# An antibody Fv against a TfoX N-terminal domain

The antibody covered a patchwork surface on a TfoX N-terminal domain-containing protein from Gemmatimonas: the start of the chain, helices bearing aromatic and acidic side chains, nearby strands and a proline-rich loop. Structures and outcomes throughout are a model's predictions about the interface, not laboratory measurements.

Target: MGSSQDYVDFVTERIALGARLTTRKMFGEYALYLDGKVLVLICDNSVFLKPLPANAALATGLPQGSPYPGAKAHWVLDELLEDRDRLQEILQVTADALPAPKPKTQKAAKTSKAANTKTAKTAKTSKTAKVAPKRRKP

Starting Fv: VH: EVQLVESGGGLVQPGGSLRLSCAASGFTVSDYAMHWVRQAPGKGLEWVASIKPGYPNTYYADSVKGRFTISADTSKNTAYLQMNSLRAEDTAVYYCARQLSEDPSKRNLGYWGQGTLVTVSS VL: DIQMTQSPSSLSASVGDRVTITCRASQSVSNYLAWYQQKPGKAPKLLIYSADSLQSGVPSRFSGSRSGTDFTLTISSLQPEDFATYYCQQSFRRPWTFGQGTKVEIK

The two are predicted to dock like this:
Amino acid sequence: MGSSQDYVDFVTERIALGARLTTRKMFGEYALYLDGKVLVLICDNSVFLKPLPANAALATGLPQGSPYPGAKAHWVLDELLEDRDRLQEILQVTADALPAPKPKTQKAAKTSKAANTKTAKTAKTSKTAKVAPKRRKP
Amino acid sequence: EVQLVESGGGLVQPGGSLRLSCAASGFTVSDYAMHWVRQAPGKGLEWVASIKPGYPNTYYADSVKGRFTISADTSKNTAYLQMNSLRAEDTAVYYCARQLSEDPSKRNLGYWGQGTLVTVSS
Amino acid sequence: DIQMTQSPSSLSASVGDRVTITCRASQSVSNYLAWYQQKPGKAPKLLIYSADSLQSGVPSRFSGSRSGTDFTLTISSLQPEDFATYYCQQSFRRPWTFGQGTKVEIK
Repeated sequence: MGSSQDYVDFVTERIALGARLTTRKMFGEYALYLDGKVLVLICDNSVFLKPLPANAALATGLPQGSPYPGAKAHWVLDELLEDRDRLQEILQVTADALPAPKPKTQKAAKTSKAANTKTAKTAKTSKTAKVAPKRRKP
Repeated sequence: EVQLVESGGGLVQPGGSLRLSCAASGFTVSDYAMHWVRQAPGKGLEWVASIKPGYPNTYYADSVKGRFTISADTSKNTAYLQMNSLRAEDTAVYYCARQLSEDPSKRNLGYWGQGTLVTVSS
Repeated sequence: DIQMTQSPSSLSASVGDRVTITCRASQSVSNYLAWYQQKPGKAPKLLIYSADSLQSGVPSRFSGSRSGTDFTLTISSLQPEDFATYYCQQSFRRPWTFGQGTKVEIK
């Protein structure tokens, strides 16, 4: 399976949220981020939205599908690519319901400086608790 | 040898239902995307539906959404098209086709069956 | 939806002629364009995939090319067995769509 960079460019142009959208290529597919929060997978030239209670009402009428074998069902947004207002609304609602991203030093260069943050122990990326979340490790 | 054999076509009244079958040989249906394409008499080709049975994402043309359901049964190596609420404009030869490969650059209809005629008429 | 517009709708040519059929996409489809040949009473047969790649077993007189959203199928020297209708099809974005067809008649 796989998606083309040309298809990803088409999807981001249809969403039209400018620099708030970023993408990352992963094993021939792509993850799409809004304001640093991953909410969409682009797989097999199709657009899959992470299902959350907050977006279920706005997703009424959309089909569900799996972005890869064994994955949880996601909302398929393909038909919304022609309905920019609804597309932007469901993406914004979804991003609002996701945890804030951790601050990162961007990979301006893979510098291995900031050992870290606080809590040493557990660490998941989406926490804010007193535990220190961390960024993706190299 | 890849072969696809459609069956189940026939004459049906508007509002009726039919189920088309596409018996596959020479490959395992769960390994490839399967498609239905139709052609009204004297007209061009129209893509109708697709399934990838290994993780059964299904896709439909707008003209058939909510009325047609594509499926597959890997134990019988067969794909199906359940057609409900049939209309006169659904009259066509229905072809089953297998995607050429799962390579992103080869998502085309490489293998076709002979077609089965569906006529929707009072 | 992406519309695929073929031209001409039909043409007549002599054996040995160079034949060109064009297909225009209403928006970019990248290289996700195929060409099919269909003879009367038969299923379509894949000729070209990825805009310009020849399918196995297809004679080398067939070729495809792309310029932006315009795609061309060329038969360099028409043979009697090339009497058929030709369709383009995009597989870039669902729904997948075909052109309306070009009928090639041999005089």

Numbering runs sequentially along each chain. Antibody residues are marked VH or VL, and unmarked residues belong to the target. Each candidate was built from and compared with the current lead, initially the starting Fv.

## Candidate 1

VH Tyr55→His in CDR-H2 replaced a ring resting on Met1 and Pro69, while VL Arg94→Ser in CDR-L3 removed a salt bridge and backbone hydrogen bond to Asp44. The pair was predicted to diminish binding sharply. No reliable pose emerged, and either lost packing or lost charge pairing could have been responsible.

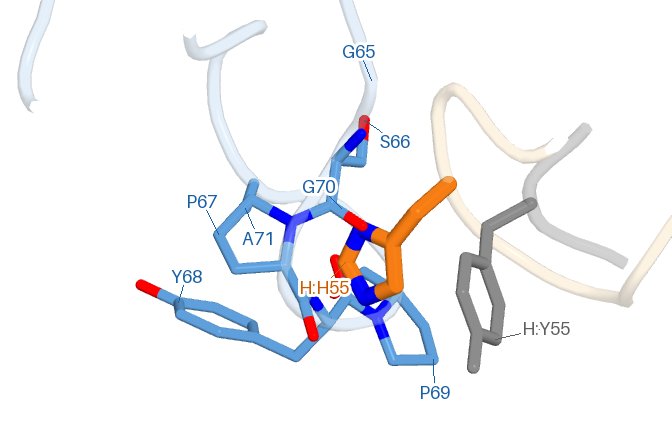
VH Tyr55→His overlaid near Tyr68 and Pro69, with the old side chain gray, the new one orange and target residues blue. Each close-up shows one of several predicted models, with close polar atoms joined by dashes; the description keeps to bonds found in a majority of the models.

## Candidate 2

In CDR-H3, VH Glu102→Pro changed a residue grazing Met1, and VH Arg107→Phe one bonded to Asp44 and the Gly2 backbone. VL Arg94→Phe replaced another partner of Asp44. The modelled interface deteriorated, leaving the pose uncertain. Phenylalanine cannot pair with a carboxylate, a plausible cause.

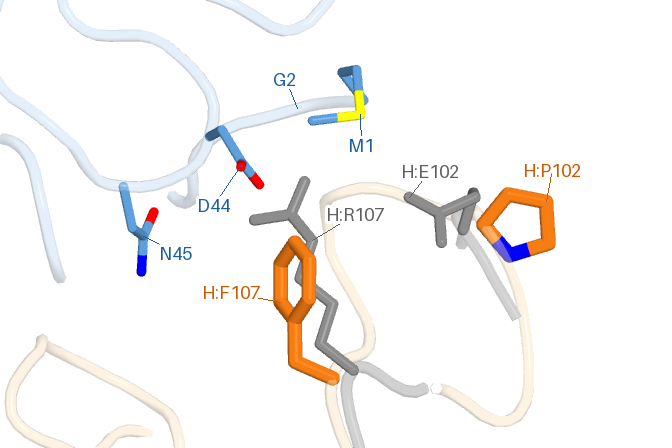
VH Arg107→Phe and VH Glu102→Pro overlaid near Met1, Gly2 and Asp44.

## Candidate 3

Three aromatics changed: VH Tyr55→Leu at Met1 and Pro69, VL Tyr32→Phe in CDR-L1 at Ser4, and VL Phe92→Leu in CDR-L3. The phenylalanine had lain against Asp6, Tyr7 and Phe10, its backbone bonded to Asn45. These swaps were expected to hurt badly, and the Fv could not be placed with confidence. Leucine may have been a poor substitute for flat rings.

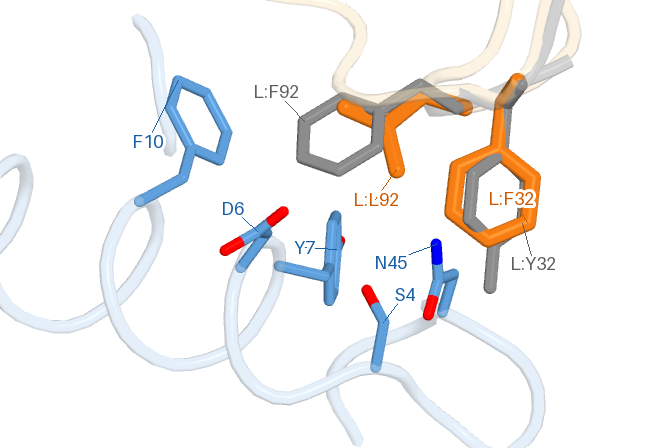
VL Phe92→Leu and VL Tyr32→Phe overlaid near Ser4, Tyr7 and Phe10.

## Candidate 4

VH Asn57→Gly removed a CDR-H2 side chain that touched Gly65 and Ser66 and hydrogen-bonded to the latter's backbone. Predicted binding fell steeply, with no dependable pose. This lone swap suggested that the asparagine anchored the target loop, although glycine might also have loosened CDR-H2.

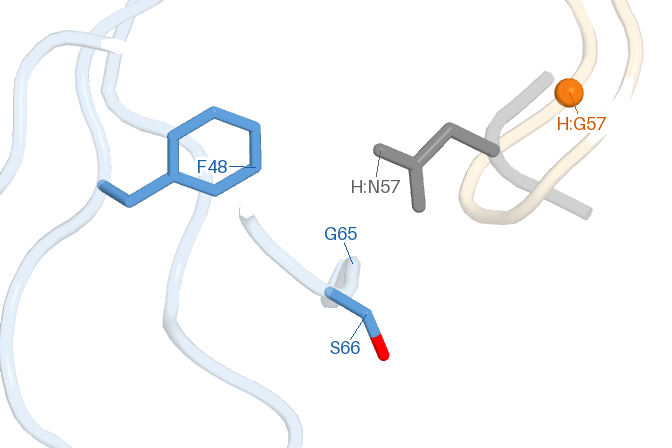
VH Asn57→Gly beside Phe48, Gly65 and Ser66.

## Candidate 5

VH Asp31→Ser in CDR-H1 and VH Gly54→Asp in CDR-H2 altered residues without steady contacts. VH Pro104→Thr replaced a CDR-H3 residue lying on Met1 and Gly2. The modelled interface improved, and this became the current lead.

In a shifted pose, the threonine hydrogen-bonded to the Met1 and Gly2 backbone and packed against Met1 and Asp44. VH Asp54 brushed Pro69, while VH Ser31 stayed clear. VH Tyr55 gained Tyr68, and VH Asn57 lost its packing on Ser66. Threonine's hydrogen bonding, unavailable to proline's side chain, offered a likely but unisolated explanation.

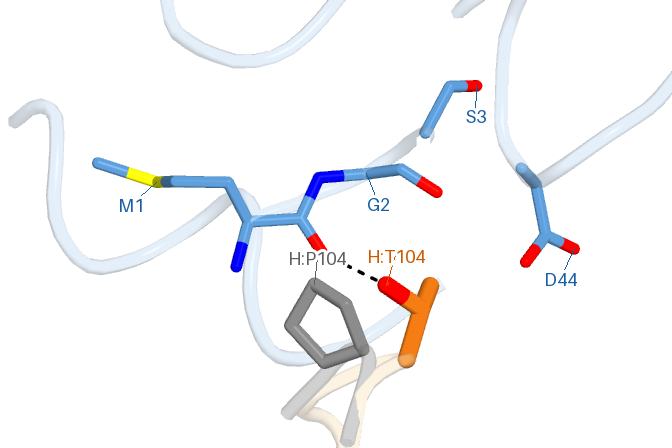
VH Pro104→Thr near Met1, Gly2 and Asp44, with the old binder overlaid on the new pose.

## Candidate 6

VH Thr104→Tyr and VH Arg107→Tyr replaced partners of Gly2 and Asp44. VL Arg93→Asn shortened a CDR-L3 residue that lay on Phe10 and formed a salt bridge with Glu82. A large loss of binding was predicted, and the pose became unreliable. Added bulk and the removal of positive charges facing acids were both plausible causes.

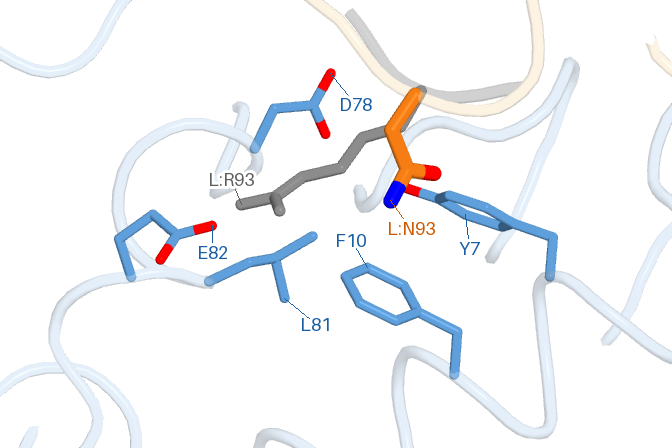
VL Arg93→Asn overlaid near Tyr7, Phe10 and Glu82.

## Candidate 7

VH Tyr59→Glu changed a CDR-H2 residue that only skimmed Ser46, Phe48 and Asp78. The swap was expected to help and was carried forward. The glutamate found no steady partner, and VH Thr104 lost its bond to Met1, so the contacts did not explain the gain.

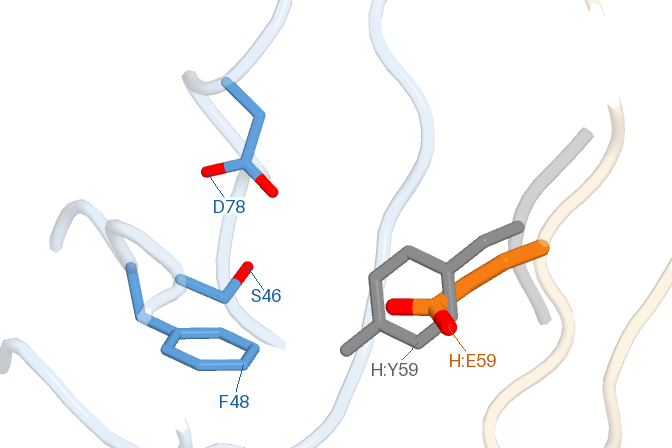
VH Tyr59→Glu near Ser46, Phe48 and Asp78.

## Candidate 8

VH Tyr55→His altered the ring now resting on Ser66, Tyr68 and Pro69. In CDR-L1, VL Ser30→Thr changed a hydrogen-bond partner of Asp6, and VL Tyr32→Asn a contact with Ser4. The modelled interface deteriorated severely, with no trustworthy pose. Histidine may have covered the loop less well, but the VL swaps shared suspicion.

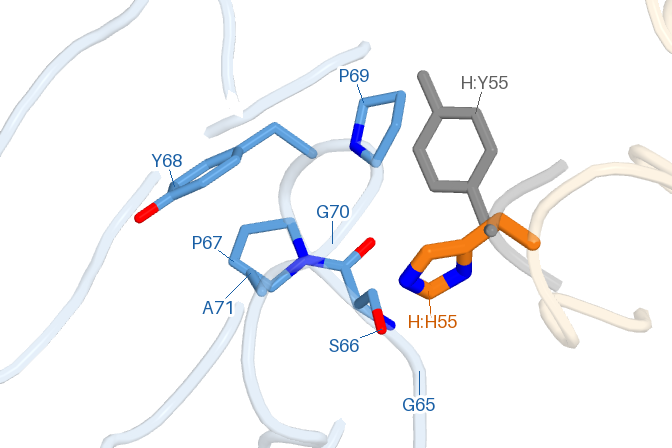
VH Tyr55→His overlaid near Ser66, Tyr68 and Pro69.

## Candidate 9

VH Asp54→Gly, VH Glu59→Tyr and VH Thr104→Pro restored starting residues. The aspartate had grazed Pro69, the threonine had grazed Asp44, and the glutamate had no steady contact. Together the reversions were predicted to diminish binding greatly.

The glycine had no stable partner, the tyrosine skimmed Ser46 and Phe48, and the proline brushed Met1, while VH Lys52 gained packing on Asp44. Since candidate 5 had accommodated that tyrosine, the result suggested value in VH Asp54, VH Thr104 or both.

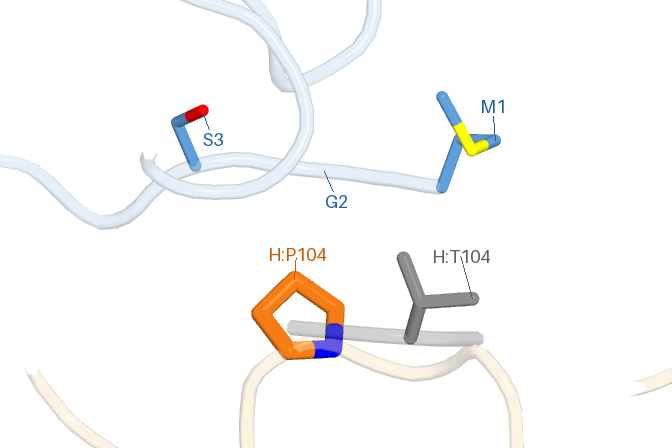
VH Thr104→Pro near Met1, Gly2 and Ser3, with the old binder overlaid on the new pose.

## Candidate 10

VH Glu59→Tyr and, in CDR-H3, VH Lys106→Arg changed residues lacking steady contacts, while VL Tyr32→Asp removed a ring from Ser4. The combination was predicted to boost binding and became the current lead.

VH Tyr59 again skimmed Ser46, Phe48 and Asp78, VL Asp32 grazed Asn45, and VH Arg106 stayed unengaged. These faint contacts left the gain unexplained, but the ring at VL 32 appeared dispensable here.

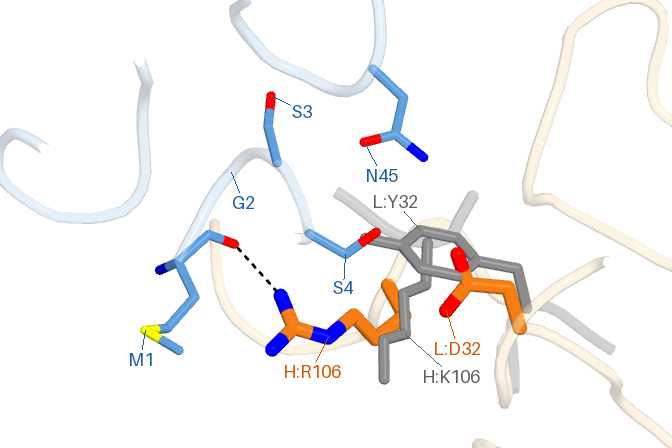
VL Tyr32→Asp and VH Lys106→Arg near Gly2, Ser4 and Asn45.

## Candidate 11

VH Glu102→Pro was tried alone, at a position now without a steady partner. Predicted binding was essentially unchanged, and the swap was not kept. The proline met Pro138 at the target's C-terminus, to no apparent benefit. This tolerance pointed toward the arginine swaps as the trouble in candidate 2, albeit in a different background.

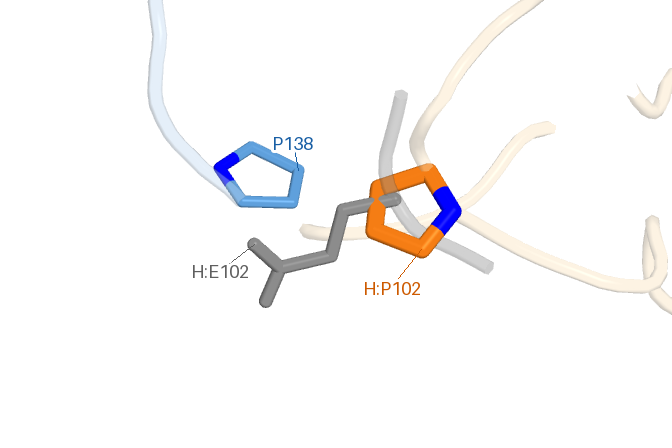
VH Glu102→Pro beside Pro138.

## Candidate 12

VH Tyr55→Leu replaced the ring spanning Ser66 to Pro69, VH Asn57→Tyr the bond to the Ser66 backbone, and VL Phe92→Gln the ring on Asp6, Tyr7 and Phe10. The set was expected to hurt heavily. No convincing pose remained, probably because both the loop and helix contacts were disturbed.

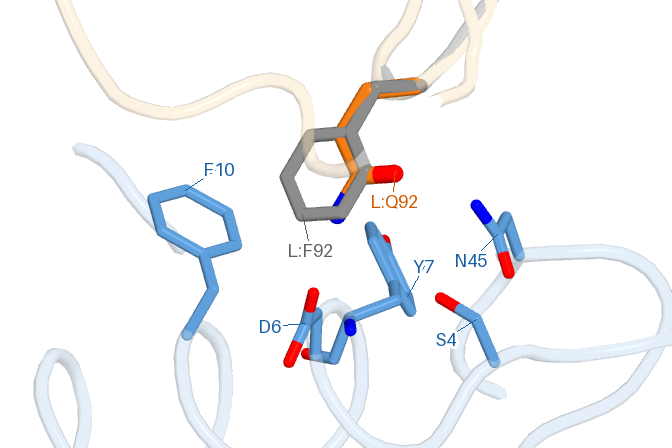
VL Phe92→Gln overlaid near Asp6, Tyr7 and Phe10.

## Candidate 13

VH Leu100→Val and VH Asn108→Gly trimmed CDR-H3 residues with no steady target contact. The modelled interface improved, making this the current lead. Neither new residue engaged the target, but VH Tyr59 now packed against and hydrogen-bonded to Ser46, and VH Thr104 bonded to Asp44. The smaller residues may have let the loop settle differently.

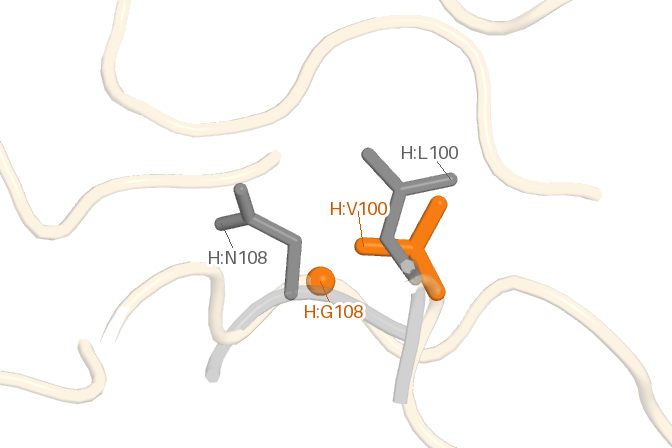
VH Leu100→Val and VH Asn108→Gly, with no target residue close enough to draw.

## Candidate 14

VH Thr104→Lys replaced the hydroxyl bonded to Asp44 with a long, positive side chain. It was predicted to diminish binding. The lysine still lay against Asp44 but formed its salt bridge with Glu29, which apparently did not repay the lost hydrogen bond.

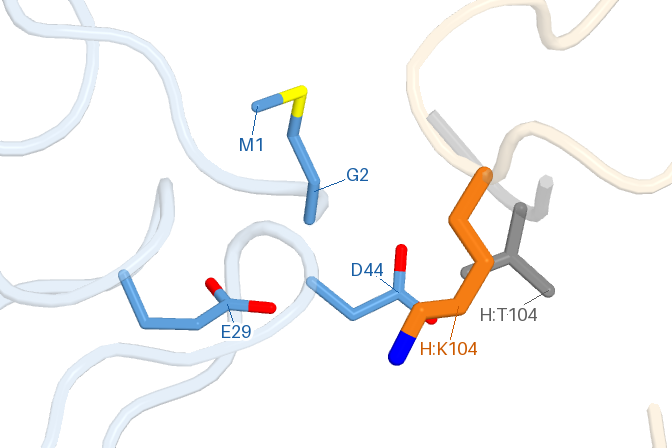
VH Thr104→Lys near Glu29 and Asp44.

## Candidate 15

VH Asp103→Glu lengthened a CDR-H3 residue grazing Met1, VH Thr104→Ser altered the partner of Asp44, and VL Phe92→Leu removed the ring on Asp6, Tyr7 and Phe10. The modelled interface deteriorated drastically, and its geometry could not be trusted. Serine retained a hydroxyl, making the lost ring a likely, though unproven, cause.

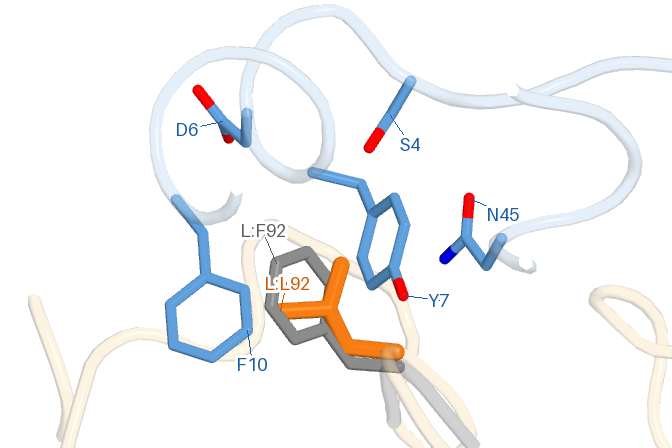
VL Phe92→Leu overlaid near Asp6, Tyr7 and Phe10.

## What the target favors

Candidate 13 was the best overall, with a confidently modelled interface and far better predicted binding than the start. It carried VH Ser31, Asp54, Val100, Thr104, Arg106 and Gly108, plus VL Asp32.

Final Fv: VH: EVQLVESGGGLVQPGGSLRLSCAASGFTVSSYAMHWVRQAPGKGLEWVASIKPDYPNTYYADSVKGRFTISADTSKNTAYLQMNSLRAEDTAVYYCARQVSEDTSRRGLGYWGQGTLVTVSS VL: DIQMTQSPSSLSASVGDRVTITCRASQSVSNDLAWYQQKPGKAPKLLIYSADSLQSGVPSRFSGSRSGTDFTLTISSLQPEDFATYYCQQSFRRPWTFGQGTKVEIK

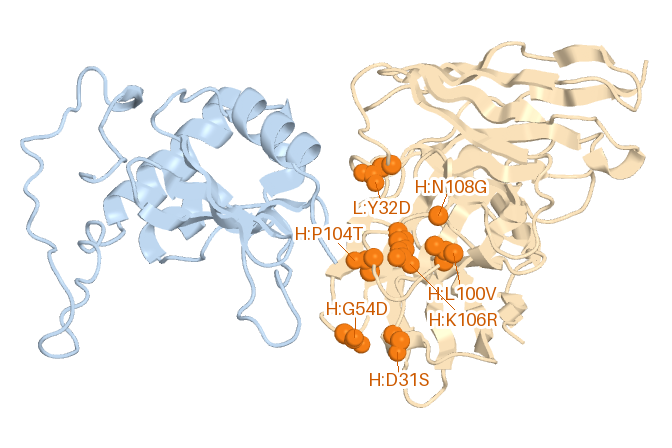
The final complex, with the target pale blue, the binder pale orange and side chains differing from the start as orange spheres.

The predictions favored positive charges facing the target's acids. VH Lys52, VH Arg107 and VL Arg94 formed salt bridges with Asp44, while VL Arg93 paired with Glu82 and framework VH Lys65 with Glu79.

They also favored aromatic rings, with VL Phe92 on Tyr7 and Phe10, and VH Tyr55 on Met1, Tyr68 and Pro69. Compact polar residues supplied hydrogen bonds: VH Asn57 to the Ser66 backbone, VH Thr104 to Asp44 and VL Ser30 to Asp6. VH Tyr59 bonded to Ser46, although an earlier lead had fared better with glutamate there.

The clearest swaps to avoid were glycine at VH 57 and lysine at VH 104. Replacing the contacting arginines or the rings at VH 55 and VL 92 always accompanied predicted losses, though never as a lone swap. The gains came from keeping those residues and adjusting their surroundings.